User: The target is dihydrofolate reductase from Candidatus Cloacimonadota.

Target sequence: MMNSISKLPDLKLSLIVAMDRNGLIGYQNHIPWRIPEDLAYFRKKTLNHTVIMGKNTWMSLGNTLDQRVNIILTHDHNFYVPGAIVCHNVTECLQHCKPDEEVFVIGGSQIFKLFLPLISKMYITRIDAEFEGDTWFPEINWDEWELIFFEQKKSKTGYLLTISEYVRKDENWKPELPVE

Starting minibinder: GMSMKELREFEKKLEKMTVSELLKILLEEENSFKRLQILSQIFRRIDPNVSFIIYPKDKGWYLKLDPNYDKEYKLDKDSVGELFDELLKIARKR

Expert: Every structure and binding effect I describe is a computed prediction, not a laboratory measurement.

User: Categorise the first round, binder mutations L to I at position 7 and R to K at position 44: affinity-enhancing, affinity-reducing or affinity-neutral.

Expert: Affinity-enhancing, as predicted, so this becomes the incumbent, the design to beat and build on. I7 still rests against target W142. K44 keeps the salt bridge to target D128 and contact with L160, though it nears the positive R21. These similar contacts don't explain the gain.

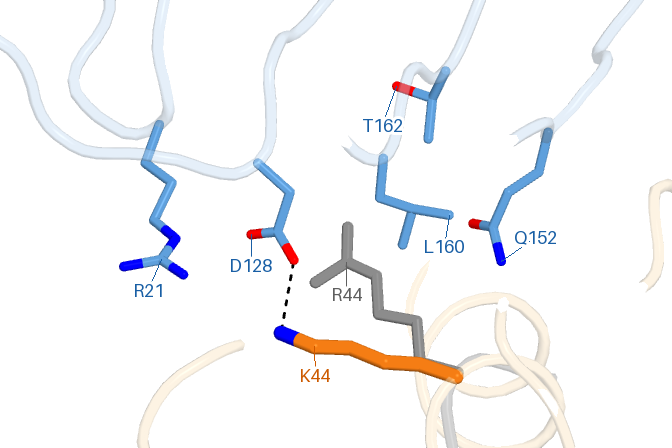
R to K at position 44, old side chain gray and new orange, with target R21, D128 and L160 among the blue residues. Only one of the repeated predictions is pictured each time, with dashes for its possible hydrogen bonds; the text follows the consensus of the predictions, so the two can differ.

User: I'm deciding whether to order S to Q at position 3 with N to K at position 49. Does it bind better or worse?

Expert: Far worse; predicted binding drops. Q3 gains contact with target E139, while K49 loses the asparagine's faint touch on target K154. Neither clearly accounts for the drop.

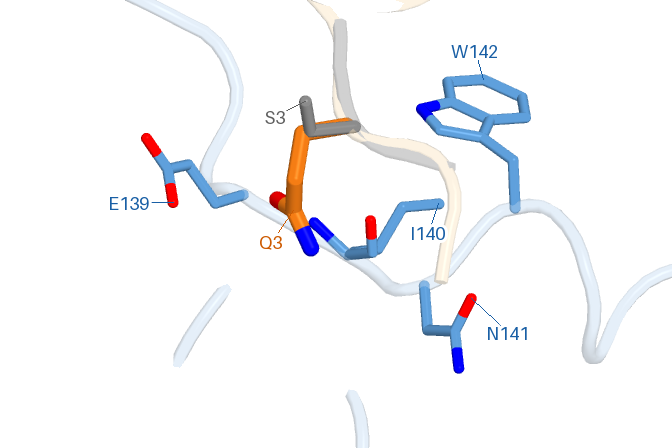
S to Q at position 3, with target E139 and W142.

User: Is L to M at position 36 better, worse or the same?

Expert: Better in the prediction, and it carries forward. Both side chains lie against target L147 and F150. Flexible methionine may fit this hydrophobic patch more comfortably, although binder I54 stops packing against F150.

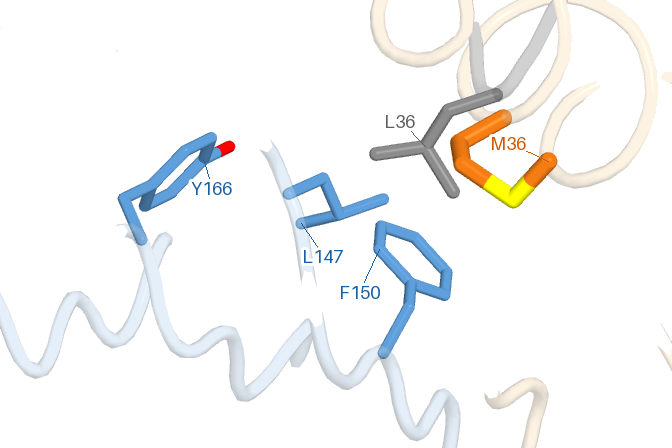
L to M at position 36, with target L147, F150 and Y166.

User: Do G to S at position 1 and S to Y at position 32 strengthen the hold?

Expert: No, modelled binding weakens. Position 1 still only grazes target N141 and D143, and Y32 loses serine's marginal contact with target E146 and L147. The cause is unclear.

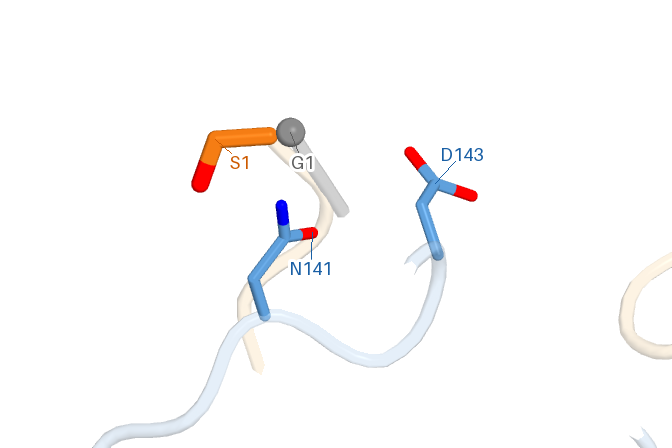
G to S at position 1, with target N141 and D143.

User: What happens with M to R at position 2 and E to K at position 11?

Expert: Binding is expected to deteriorate sharply. R2 pairs with target D143 but loses methionine's backbone hydrogen bonds. K11 trades a salt bridge with target R126 for one with D128, and approaches target R21, which may repel it.

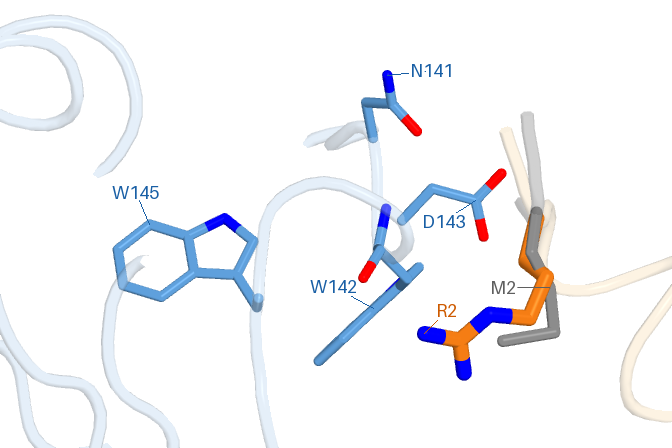
M to R at position 2, with target N141, W142 and D143.

User: Categorise E to A at position 11 with S to K at position 51.

Expert: Predicted to be strongly affinity-reducing. Alanine cannot keep the salt bridge to target R126, K51 loses contact with target K153, and the binder shifts. Both replacements of E11 accompany large losses, suggesting its charge matters, though neither comes alone.

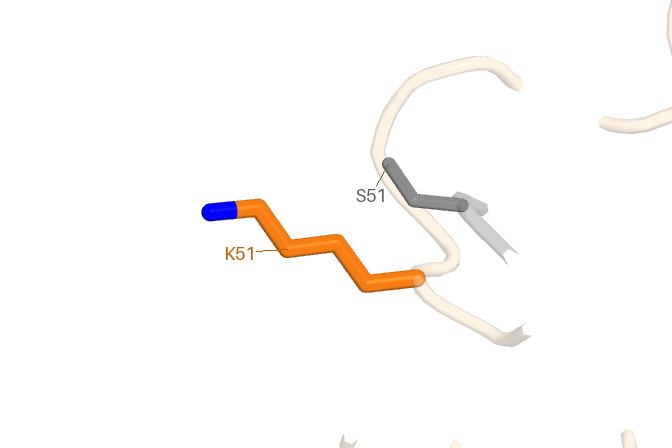
S to K at position 51, with the old binder laid onto the new pose.

User: Should I order S to R at position 40 with S to T at position 51?

Expert: No, computed binding is far worse. R40 gives up serine's hydrogen bonds to target Q152, reaching D128 but also the like-charged R126. T51 only skims target K153. The new salt bridge apparently cannot compensate.

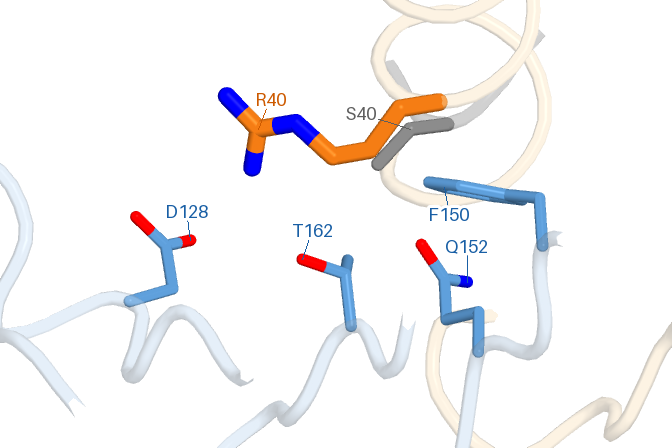
S to R at position 40, with target D128, F150 and Q152.

User: Is M to K at position 2 with I to F at position 54 better, worse or the same?

Expert: Better by prediction, making it the incumbent. K2 retains the backbone bond to target W142, though not those to N141 and D143. F54 keeps its backbone pairing with target F150 and adds packing against L147 and F150. The ring plausibly covers this patch better, but neither mutation is isolated.

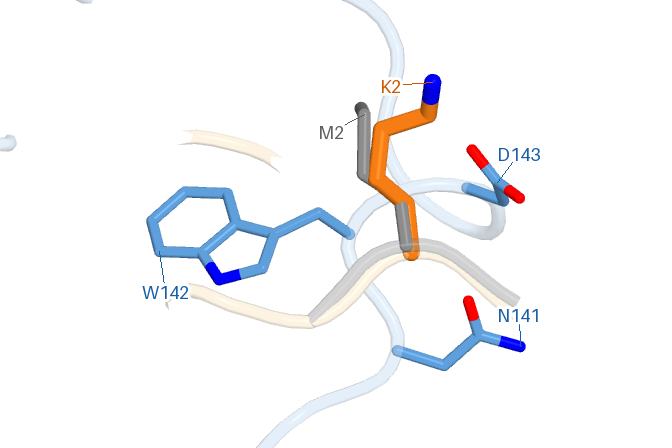
M to K at position 2, with target N141, W142 and D143.

User: Do K to E at position 2 and R to E at position 8 strengthen binding?

Expert: No, it is predicted to weaken greatly. E2 loses the backbone bond to target W142. E8 escapes target R21 and R126 only to meet the negative E130. The binder shifts, and its M4 and I7 come off W142.

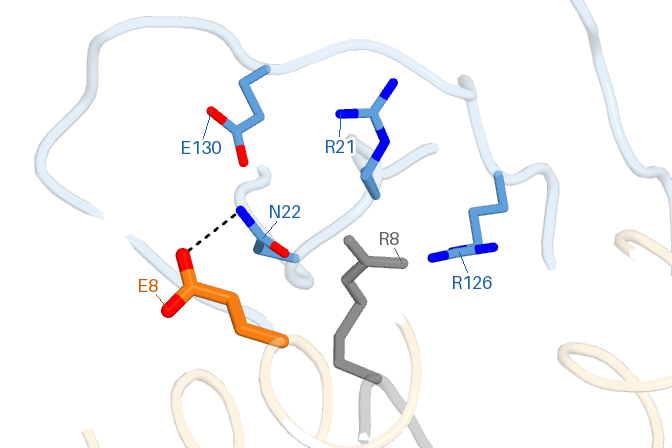
R to E at position 8, with target R21, R126 and E130.

User: What happens with R to S at position 8 and S to K at position 51?

Expert: Modelled binding deteriorates steeply. S8 replaces packing against target R21 with hydrogen bonds to that residue's backbone and N22, while K51 stays against target K153. Binder K2 loses its backbone bond to target W142, which may contribute.

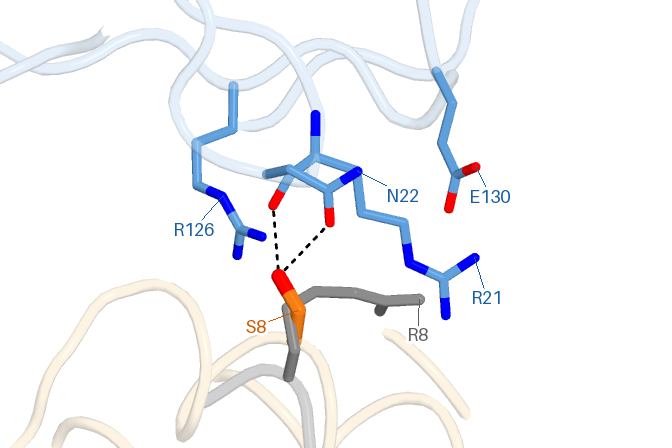
R to S at position 8, with target R21 and N22.

User: Categorise S to T at position 3.

Expert: Affinity-reducing in the model. Both residues merely brush target E139, I140 and W142, so the contacts offer no explanation.

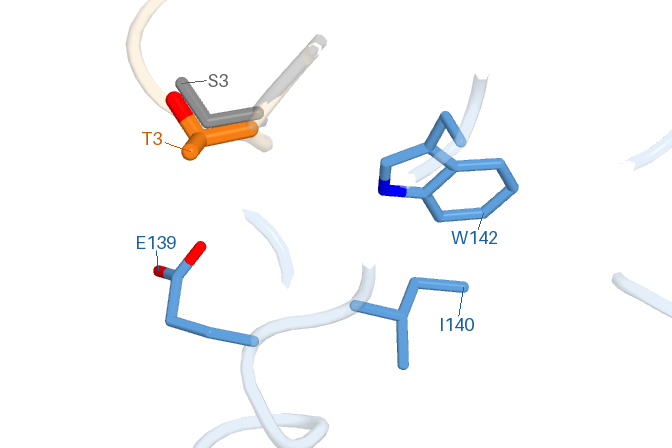
S to T at position 3, with target E139, I140 and W142.

User: I'm considering ordering S to D at position 3 with M to D at position 4. Better or worse?

Expert: Far worse for predicted binding. Both aspartates hydrogen-bond to target W142, but methionine's packing against N22 and W142 disappears, and D3 sits near the acidic target D143. Binder E11 also loses its salt bridge. Added negative charge may suit this spot poorly.

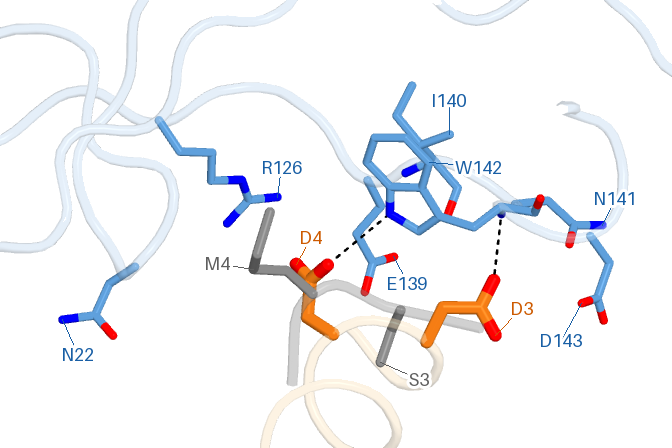
S to D at position 3 and M to D at position 4, with target N22, W142 and D143.

User: Is F to Q at position 43 with I to V at position 53 better, worse or the same?

Expert: Much worse, the model predicts. Q43 turns a faint contact with target Q152 into a hydrogen bond to its backbone, and V53 still meets target F149 and E151. Binder F52, however, stops packing against Q152.

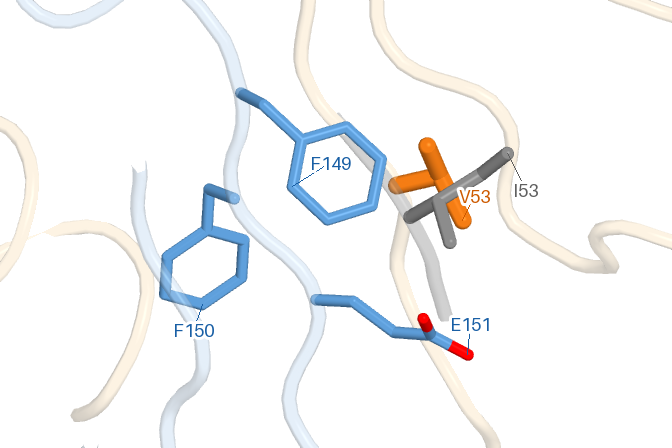
I to V at position 53, with target F149, F150 and E151.

User: Do F to R at position 43 and I to L at position 53 strengthen the hold?

Expert: No, predicted binding gets much weaker. R43 reaches target Q152 and L160, and L53 keeps isoleucine's partners. Binder F52 again loses packing, now against target F150 and Q152, so disturbing it may be costly in both rounds.

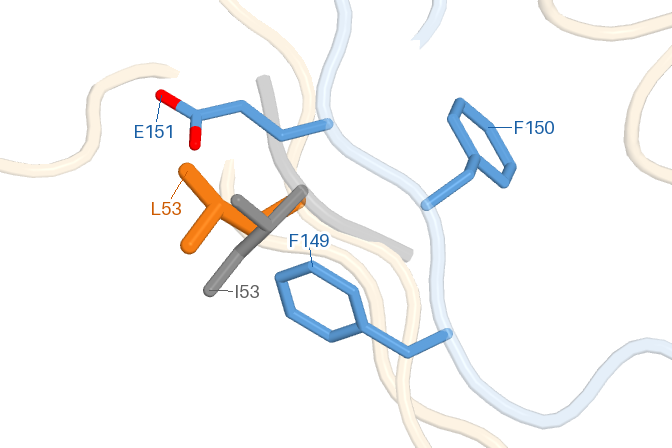
I to L at position 53, with target F149, F150 and E151.

User: What happens with K to R at position 2 and S to D at position 40?

Expert: Expected binding falls sharply. D40 keeps the bonds to target Q152 and adds one to T162. However, R2 loses the backbone bond to target W142 and binder F54 leaves target L147, possibly outweighing that gain.

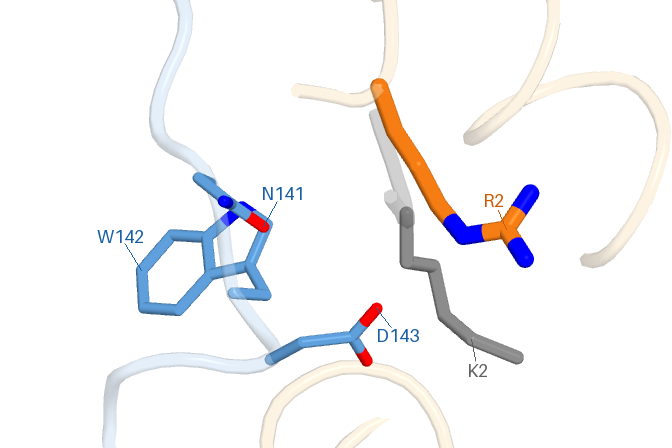
K to R at position 2, with target N141, W142 and D143.

User: Categorise V to L at position 50.

Expert: Computed as affinity-reducing. Valine has no lasting target contact and leucine scarcely reaches target Q152, leaving the loss unexplained.

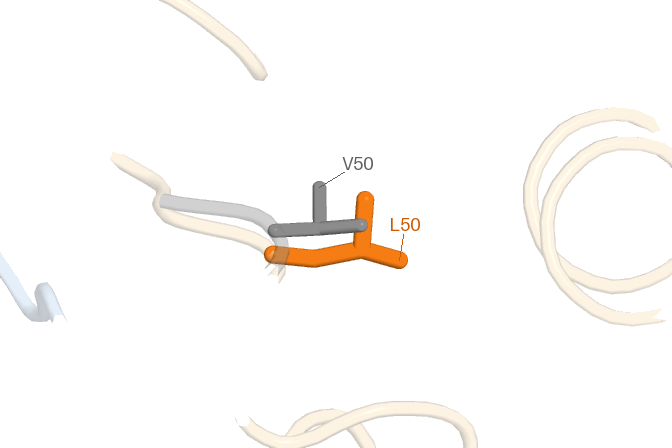
V to L at position 50.

User: Is K to S at position 2 with S to Y at position 3 worth ordering?

Expert: No, predicted binding is worse. S2 exchanges the backbone bond to target W142 for contact with E139. Y3 settles against target I140 and W142 while binder M4 and I7 lose W142, suggesting the ring displaces them.

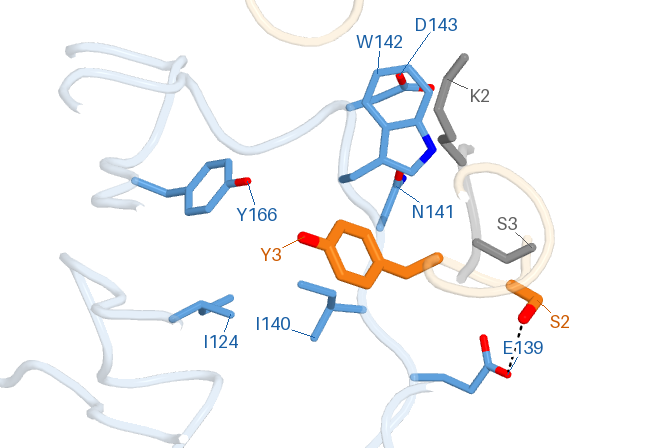
K to S at position 2 and S to Y at position 3, with target E139, I140 and W142.

User: Is M to W at position 36 with F to Y at position 54 better, worse or the same?

Expert: Far worse in the prediction. W36 leaves target L147 for R126 and T162, and Y54 pairs with the backbone of target I148 instead of F150. The binder shifts, perhaps to accommodate the bulk, and its K2, M4 and I7 lose their hold on target W142.

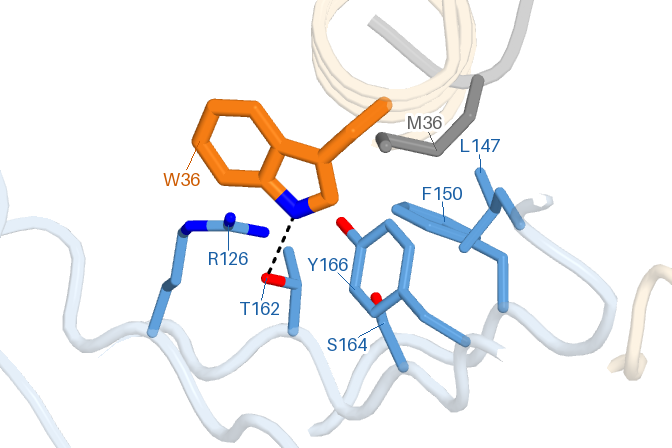
M to W at position 36, with target R126, L147, F150 and T162.

User: Which design is best overall?

Expert: The incumbent from round eight, predicted to bind far better than the start, with a confidently modelled interface. It carries K2, I7, M36, K44 and F54.

Final sequence: GKSMKEIREFEKKLEKMTVSELLKILLEEENSFKRMQILSQIFKRIDPNVSFIFYPKDKGWYLKLDPNYDKEYKLDKDSVGELFDELLKIARKR

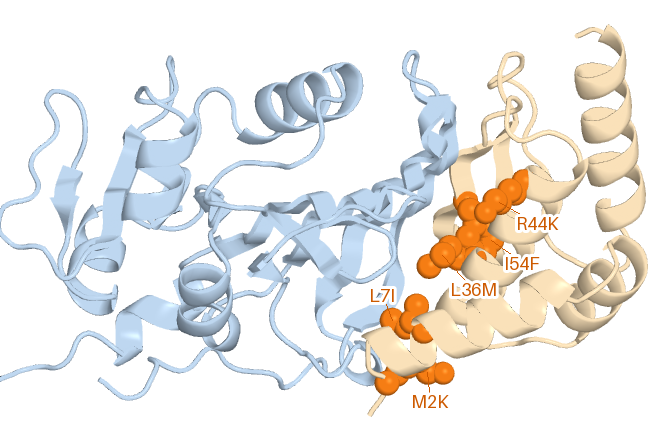
The final complex, target pale blue and binder pale orange, with side chains that differ from the start as orange spheres.

User: What does this target want from a binder?

Expert: The predictions favor a binder strand whose F52 and F54 pair backbone to backbone with target Q152 and F150. Methionine at 36 and phenylalanine at 54 cover target L147 and F150, though only methionine's benefit is isolated. Target W142 is best met by hydrophobic M4, I7 and F33, plus a backbone bond from position 2. Around these, the favored polar pairs are binder E11 with target R126, binder K44 with target D128, and the binder's small S40 with target Q152.

The predictions disfavor acidic residues at binder positions 2, 3, 4 and 8, removing E11's charge, very bulky residues at 36 or 40, and replacing S3, F43, S51 or I53. Most of these warnings come from paired mutations, so individual blame is uncertain. Avoid buying a new hydrogen bond or salt bridge at the expense of the strand pairing or the packing around target W142.